User: The target is a hemerythrin-like domain-containing protein from Sinorhizobium.

Target sequence: MVGDLLFRRLCDRYPEHSRKLRELARLEASVGGLMEAVLERHRAEAEPTERVEALTHQLFDDLGDADWDAFLVRLRDVVVPFVERFERLHDESPAEDRSALRILRDHERALLRFLNAEIQREDGLRQIEVVLAELTEVRPTGRQG

Starting minibinder: MSISEKFLDKYGFYVNPYIRVYFILSEKYGINFSKDLDEEKLEKILEKLSPFEGINYLFDYIDKKIN

Folding the sequences together gives this model.
Amino acid sequence: MVGDLLFRRLCDRYPEHSRKLRELARLEASVGGLMEAVLERHRAEAEPTERVEALTHQLFDDLGDADWDAFLVRLRDVVVPFVERFERLHDESPAEDRSALRILRDHERALLRFLNAEIQREDGLRQIEVVLAELTEVRPTGRQG
Amino acid sequence: MSISEKFLDKYGFYVNPYIRVYFILSEKYGINFSKDLDEEKLEKILEKLSPFEGINYLFDYIDKKIN
């Protein structure tokens, strides 16, 4: 998943924020897995691993020498308009997809709240942890790579 | 009408599952992306934008054409 891989790569660039980046990676892995299951139900093919790695590399390089605050702002700029898009997608969804798309919507809302808190120099991790608690399928030893 | 998959593949948009979910499911739910999409014009603009900028430009363009 691109978001999972990107946040894990960014731990090397922002080591002082690695705990937050690992939680974001956990969120993206969980929500991404749910969305892959939705795509499979609609008979959409999974993305090739090499394309996922290529986009991750492009996004990582696009950040250049951005510091943590600049990274947060760039990510928020992407997230803000997708909150409304995922709300609309959920509202228009049939019953079979609605619970999964609710999680996608809630995840984007939580990510925006996390980013806004972090930009204001407040701890936003609680916003991520609420969604993880609702979503978590237990991964017994997932903390170690 | 949907925007072409070849166009989206070129700009990396399909490797993000949230973007793919949005496009694929929007089409299946009948959320029309505009028939007025000018892919040649979009391509010229997106060539100048980074991935972070291009995603939002493309979707703002598409959203303005819904309704």
């Amino acid at each position: 998943m691109v978001g999972d891989l990107l946040f894990r790569r960014l731990c090397d660039r922002y080591p002082e924020h690695s705990r937050k980046l690992r939680e974001l990676a956990r969120l993206e892995a969980s929500v991404g897995g749910l969305m892959e299951a939705v795509l499979e139900r609609h008979r959409a093919e999974a993305e090739p691993t090499e394309r996922v790695e290529a986009l991750t590399h492009q996004l990582f390089d696009d950040l250049g020498d951005a510091d943590w605050d600049a990274f947060l702002v760039r990510l928020r700029d992407v997230v803000v308009p997708f909150v409304e898009r995922f709300e609309r997608l959920h509202d228009e969804s049939p019953a079979e997809d609605r619970s999964a798309l609710r999680i996608l919507r809630d995840h984007e809302r939580a990510l925006l709240r996390f980013l806004n808190a972090e930009i204001q120099r407040e701890d936003g991790l609680r916003q991520i942890e609420v969604v993880l608690a609702e979503l978590t399928e237990v991964r017994p030893t997932g903390r170690q790579g | 009408m949907s925007i072409s998959e070849k166009f989206l593949d070129k700009y990396g948009f399909y490797v993000n599952p949230y973007i793919r979910v949005y496009f694929i499911l929007s089409e299946k739910y009948g959320i029309n992306f505009s028939k007025d999409l000018d892919e040649e014009k979009l391509e010229k603009i997106l060539e100048k934008l980074s991935p972070f900028e291009g995603i939002n430009y493309l979707f703002d363009y598409i959203d303005k054409k819904i309704n």

All structures and binding effects discussed here are computed, not measured in a laboratory.

The first candidate carries Arg20Tyr and Tyr22Leu. Binder Arg20 hydrogen-bonds to the target's Glu45 backbone and pairs with its Glu47, while Tyr22 rests on target Arg85 and Phe86. Is affinity likely to rise or fall?

Reply: It is predicted to fall sharply, so the starting design remains the current lead. No reliable binding mode emerges, perhaps because a salt bridge and aromatic packing disappear together.

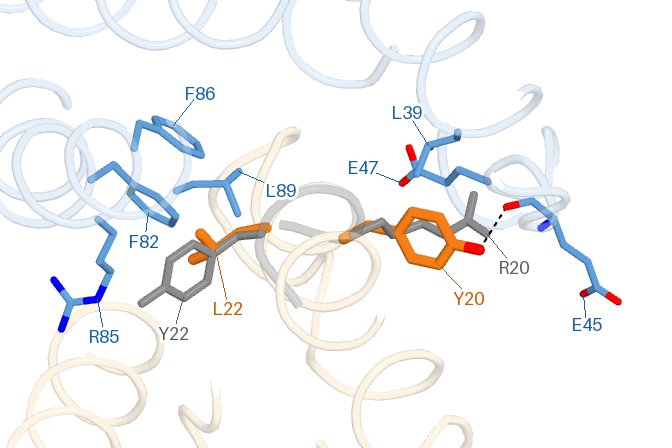
Arg20Tyr and Tyr22Leu near target Glu47 and Phe86, with old side chains gray, new ones orange and target residues blue. The close-ups each come from a single predicted structure, whose polar contacts are dashed; the text follows the consensus of the predictions, so the two can differ.

User: Tyr29 lies against target Leu89 and Pro94 and hydrogen-bonds to Asp97; Asn56 bonds to the target's Asp77 backbone. Would Tyr29Leu with Asn56Tyr tighten or loosen the grip?

Reply: Loosen it, by prediction. The binder's placement becomes uncertain, possibly because both hydrogen bonds are disturbed.

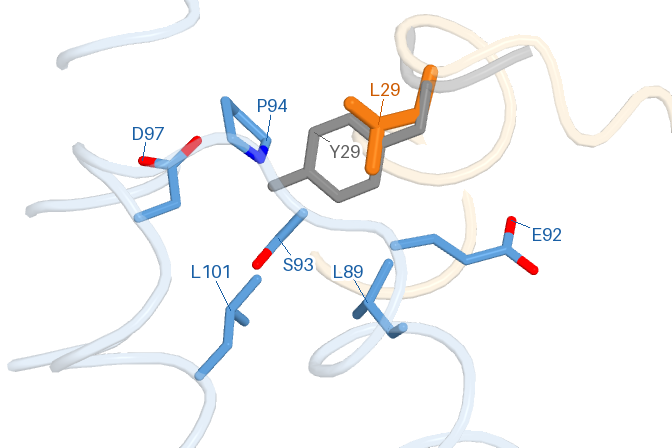
Tyr29Leu near target Leu89, Pro94 and Asp97.

User: Is Tyr22Arg with Ser26Asn predicted to strengthen or weaken binding? Tyr22 meets target Arg85 and Phe86; Ser26 grazes target Leu89.

Reply: It is predicted to weaken it greatly, leaving no dependable structure. Arginine may be repelled by target Arg85.

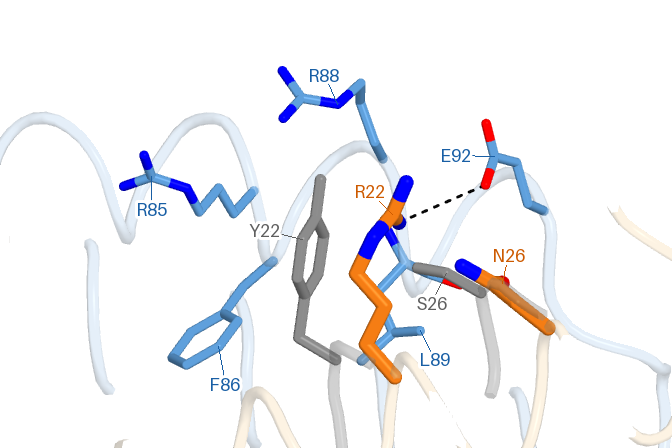
Tyr22Arg and Ser26Asn near target Arg85, Phe86 and Leu89.

User: Pro51 sits on target Gln58, Leu59 and Asp62, and Asn56 bonds to target Asp77. Might Pro51Gly with Asn56Asp bind more poorly?

Reply: Yes, poorer binding is expected. Neither replacement holds a contact, and binder Ile55 leaves target Phe82. Glycine may loosen the helix, while aspartate faces an acidic neighbor.

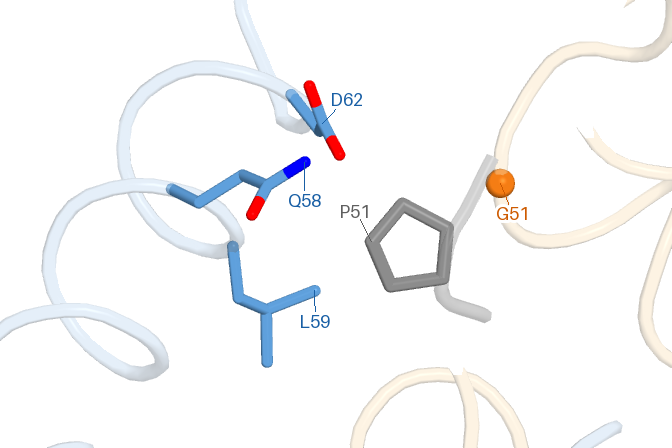
Pro51Gly near target Gln58, Leu59 and Asp62.

User: Pro17 brushes target Met1, and Ile66 has no lasting contact. Pro17Asn with Ile66Tyr would impair recognition. True?

Reply: Not true; predicted recognition stays steady, and the current lead stands. Asn17 hydrogen-bonds to target Glu36 and touches Leu39, perhaps offsetting packing lost by binder Tyr29.

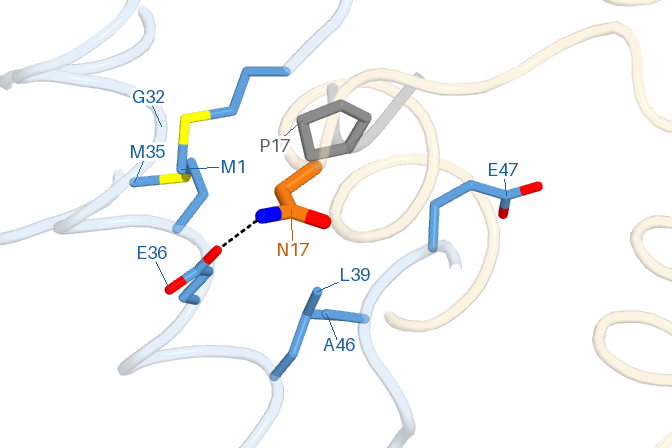
Pro17Asn near target Met1, Glu36 and Leu39.

User: Ile31 contacts target Leu89 and Glu92; Phe59 contacts target Phe82 and Arg85. With Ile31Lys and Phe59Glu, would the binder lose grip?

Reply: Yes, its modelled grip loosens greatly, with no convincing fit. Charged side chains probably replace this hydrophobic packing poorly.

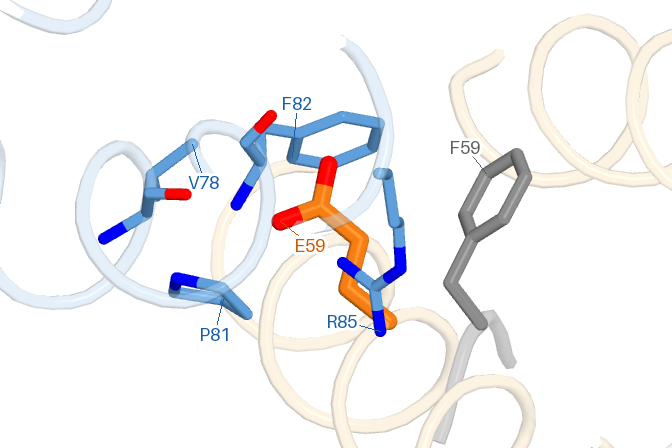
Phe59Glu, overlaid on the earlier pose, near target Phe82 and Arg85.

User: Arg20 pairs with target Glu47, and Phe52 nestles against target Asp62, Leu63 and Val78. Assess whether Arg20Ile with Phe52Arg gains or loses affinity.

Reply: A large loss is predicted, and the complex is uncertain. Removing a salt bridge and placing charge against nonpolar residues could both contribute.

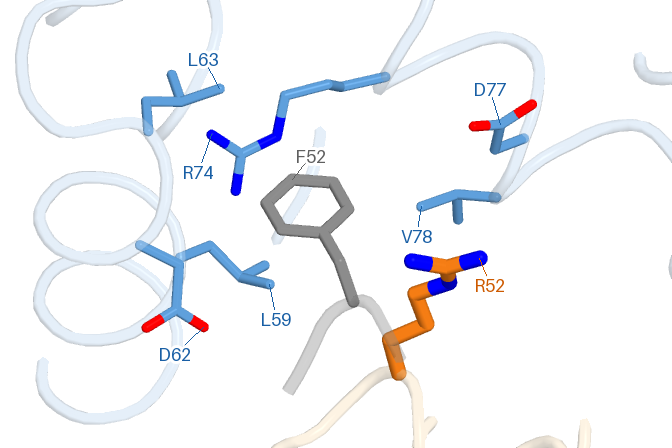
Phe52Arg near target Asp62, Leu63 and Val78.

User: Would combining Tyr22Arg and Asn56Tyr, which alter the contacts with target Arg85, Phe86 and Asp77, tighten or loosen the grip?

Reply: The predicted grip is far looser, with no trustworthy arrangement. Every candidate replacing Tyr22 so far fares badly, suggesting its ring matters, though none changes it alone.

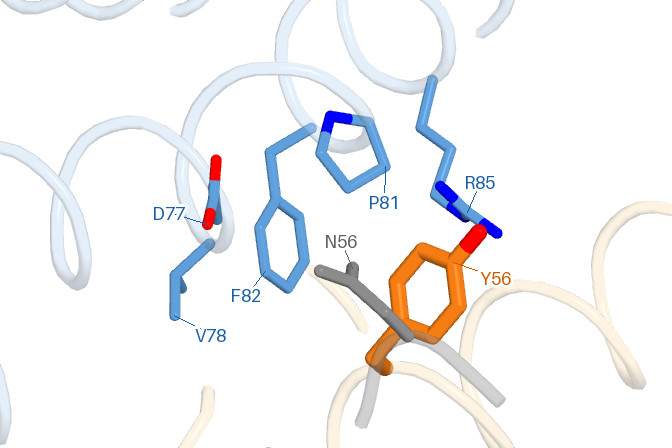
Asn56Tyr near target Asp77, Pro81 and Arg85.

User: Phe59 leans on target Phe82 and Arg85, and binder Asp63 forms a salt bridge with that arginine. Does Phe59Tyr with Asp63Ala strengthen or weaken binding?

Reply: It is predicted to weaken it. Tyr59 keeps only target Arg85 and Ala63 disengages, so lost packing and charge pairing are plausible causes.

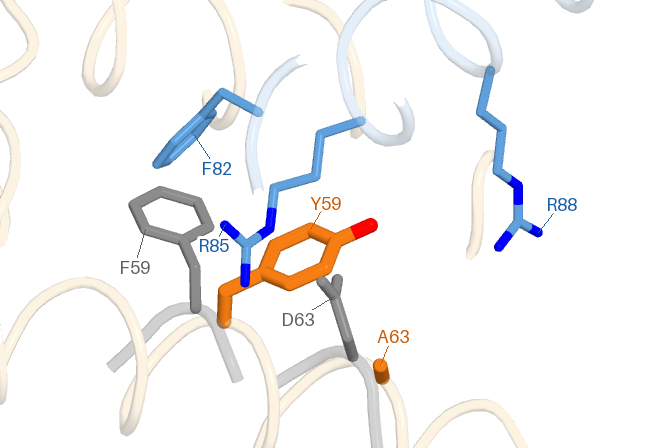
Phe59Tyr and Asp63Ala near target Phe82 and Arg85.

User: Tyr14 has no stable partner, while Phe52 touches target Asp62, Leu63 and Val78. Might Tyr14Met with Phe52Met bind more poorly?

Reply: No; predicted binding is similar, and neither is kept. Met14 skims the target, and Met52 meets target Arg74 and Val78, suggesting another hydrophobic side chain can serve here.

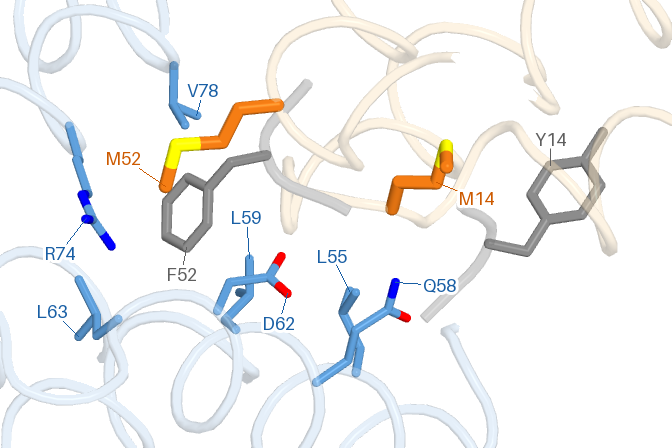
Tyr14Met and Phe52Met near target Leu59, Arg74 and Val78.

User: Val15 lacks a consistent contact, and Lys28 rests on target His42. Val15Leu with Lys28Gln would impair recognition. True?

Reply: Not true; computed recognition holds, leaving the current lead unchanged. Leu15 just reaches target Val78, and Gln28 still meets target His42, so that contact may not need a charge.

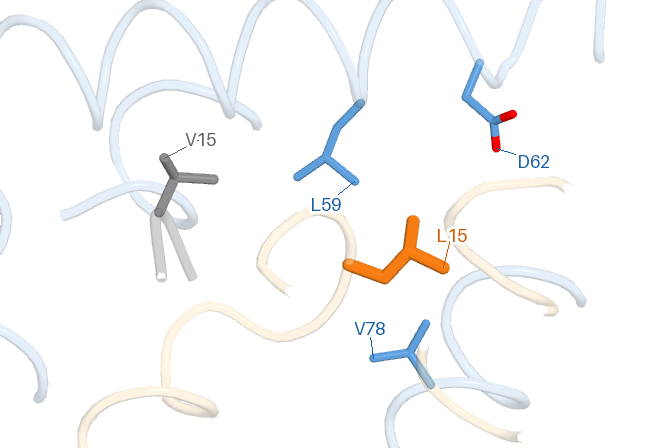
Val15Leu near target Leu59 and Val78, with the old binder overlaid on the new pose.

User: Ile24 touches target Leu39 and Ala44; Leu25 sits among target Val38, His42, Leu89 and Leu101. Would Ile24Val with Leu25Lys lose grip?

Reply: Yes, a much looser grip is predicted, without a settled placement. Burying lysine in that largely nonpolar pocket is probably costly.

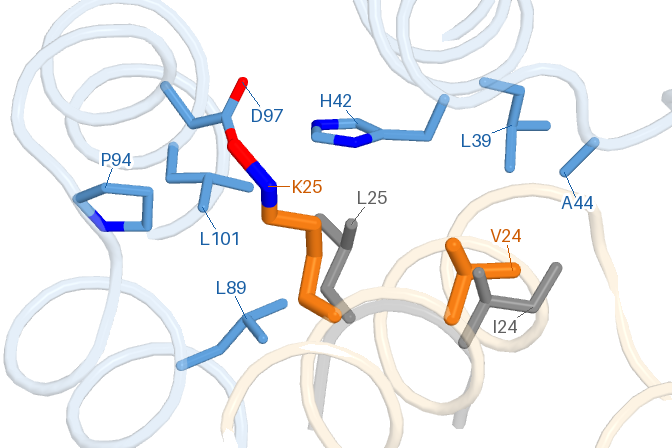
Ile24Val and Leu25Lys near target Leu39, His42 and Leu101.

User: Assess Val15Tyr with Leu25Gln, which replaces the unengaged valine and that same pocket leucine. Does affinity rise or fall?

Reply: Predicted affinity falls steeply, and no clear binding mode remains. The pocket may reject even neutral polar groups, although tyrosine's bulk could also interfere.

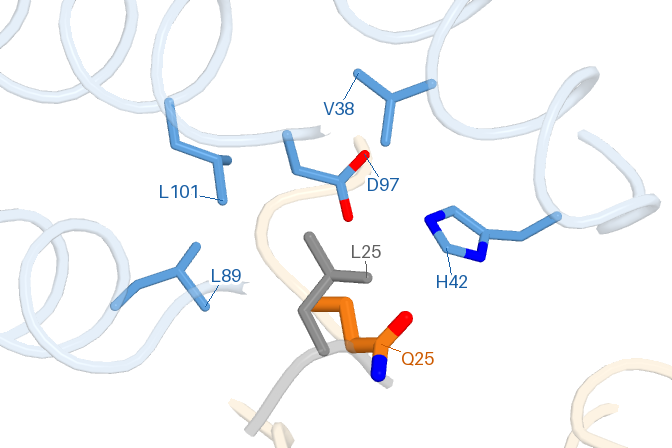
Leu25Gln near target Val38, Leu89 and Leu101.

User: Asp9 pairs with target Arg51, and Pro17 grazes target Met1. Would Asp9Glu with Pro17Met tighten or loosen the grip?

Reply: Neither, by prediction, so the current lead stays. Glu9 loses the salt bridge, while Met17 settles against target Met1 and Met35, perhaps compensating.

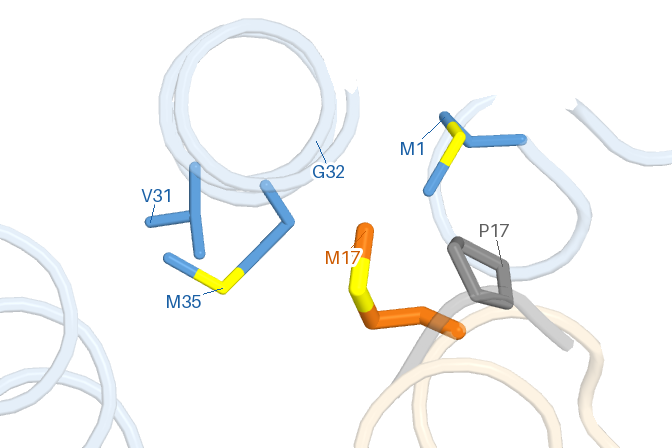
Pro17Met near target Met1 and Met35.

User: Val15 holds no regular contact, and Arg20 engages target Glu45 and Glu47. Is Val15Ala with Arg20Lys predicted to strengthen or weaken binding?

Reply: Predicted to strengthen it, making this the current lead. Ala15 tucks against target Arg51, Val52 and Leu55. Lys20 preserves both polar interactions and adds packing against target Leu39. The smaller alanine may let the loop sit closer, but either substitution could be responsible.

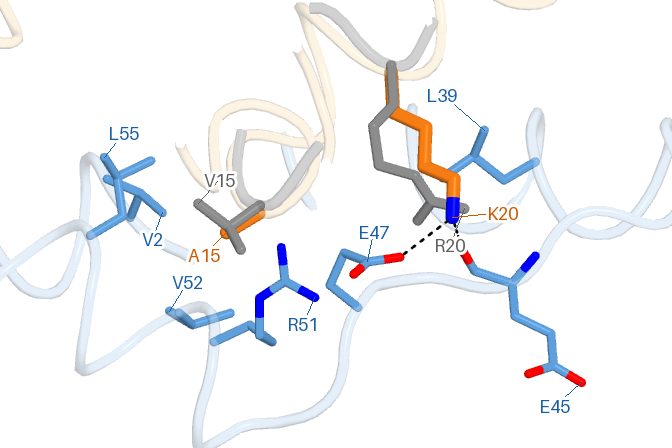
Val15Ala and Arg20Lys near target Leu39, Glu47, Arg51 and Leu55.

User: In this lead, Asn16 brushes target Val2 and Leu55. Tyr18 hydrogen-bonds to target Glu28 and contacts a patch including Met35, Phe86 and Leu104. Might Asn16Asp with Tyr18Pro bind more poorly?

Reply: No; it is expected to bind better and becomes the current lead. Asp16 rests on target Val2, Pro18 retains target Met35 and Leu104, and binder Pro17 gains packing against target Met1 and Glu36. Contacts alone do not explain this, given what tyrosine provided; proline may favorably shape the start of the helix.

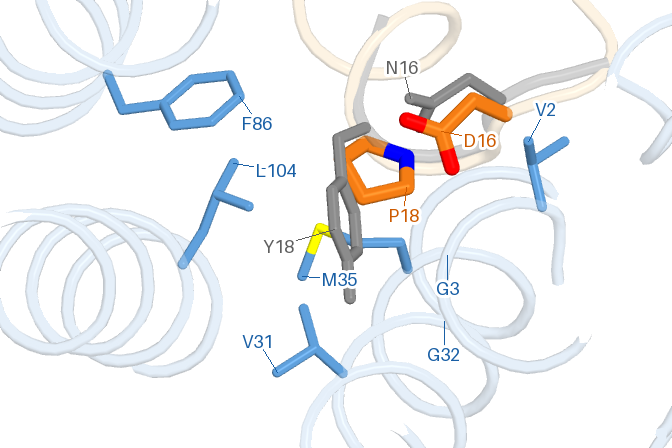
Asn16Asp and Tyr18Pro near target Val2, Met35 and Leu104.

User: Tyr14 now lies against target Glu47, while Leu37 has no persistent contact. Tyr14Gly with Leu37Val would impair recognition. True?

Reply: True, predicted recognition suffers. Gly14 scarcely reaches target Glu47 and may make the loop too flexible.

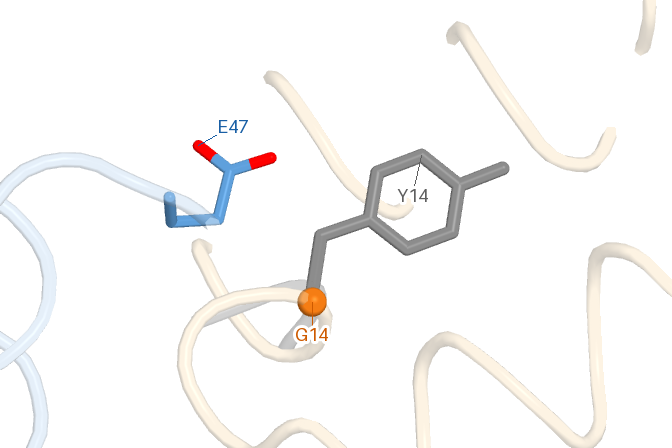
Tyr14Gly beside target Glu47.

User: If Tyr14Gly removed that same ring alongside Lys41Glu, at a position without stable target contact, would the binder lose grip?

Reply: Yes, its computed grip loosens greatly. Gly14 again only grazes target Glu47, and binder Asp9 loses its salt bridge to target Arg51. Glu41 remains unengaged, so any contribution is presumably indirect.

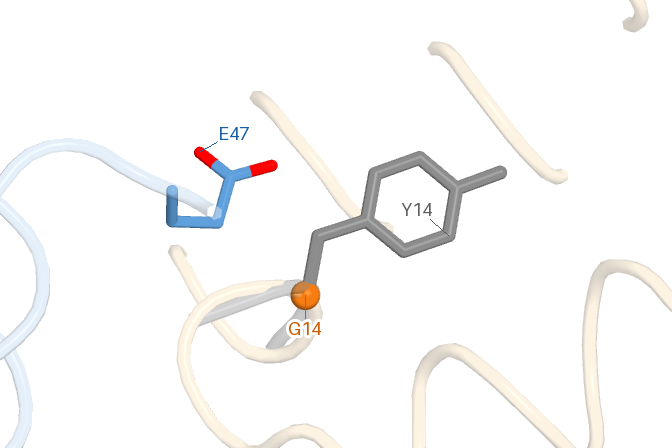
Tyr14Gly in this candidate, beside target Glu47.

User: Phe13 rests on target Leu55, and Ile24 now only skims target Leu39. Is Phe13Leu with Ile24Tyr likely to gain or lose affinity?

Reply: It is predicted to lose a great deal. Tyr24 bonds to the target's His42 backbone and touches Ala44, but binder Leu13 and Ala15 both leave target Leu55. The larger ring may shift the binder, or leucine may support the loop less well.

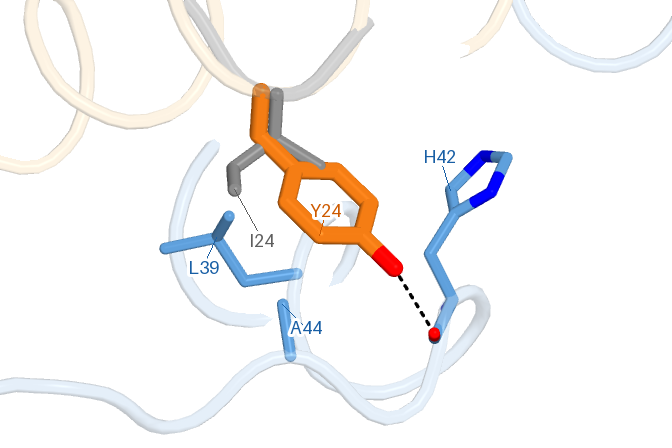
Ile24Tyr near target Leu39, His42 and Ala44.

User: Which design comes out best overall?

Reply: The one carrying Val15Ala, Asn16Asp, Tyr18Pro and Arg20Lys. It has a confidently modelled interface and is predicted to bind far better than the start.

Its sequence: MSISEKFLDKYGFYADPPIKVYFILSEKYGINFSKDLDEEKLEKILEKLSPFEGINYLFDYIDKKIN

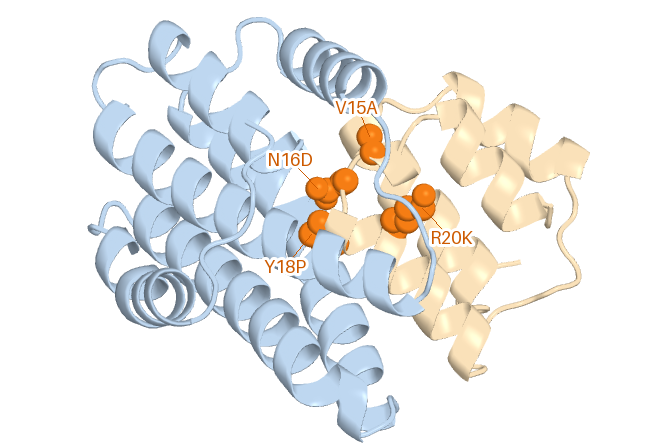
The final complex, with the target pale blue, the binder pale orange and substituted side chains as orange spheres.

User: What does this target want from a binder?

Reply: The predictions favor hydrophobic anchors: aromatic Tyr22 and Phe59 around target Phe82, Arg85 and Phe86, Leu25 against target His42 and Leu101, and phenylalanine or methionine at binder position 52 near target Val78. They also favor complementary polar groups, with Lys20 facing target Glu47, Asp63 facing target Arg85, and Tyr29 and Asn56 keeping their hydrogen bonds.

In and just after the binder's first loop, they favor retaining Phe13 and Tyr14 alongside small Ala15, Asp16 and rigid Pro18. They disfavor charged or polar replacements for the anchors, glycine at positions 14 or 51, and possibly extra bulk at 24. Because every candidate pairs substitutions, these single-position preferences remain inferences.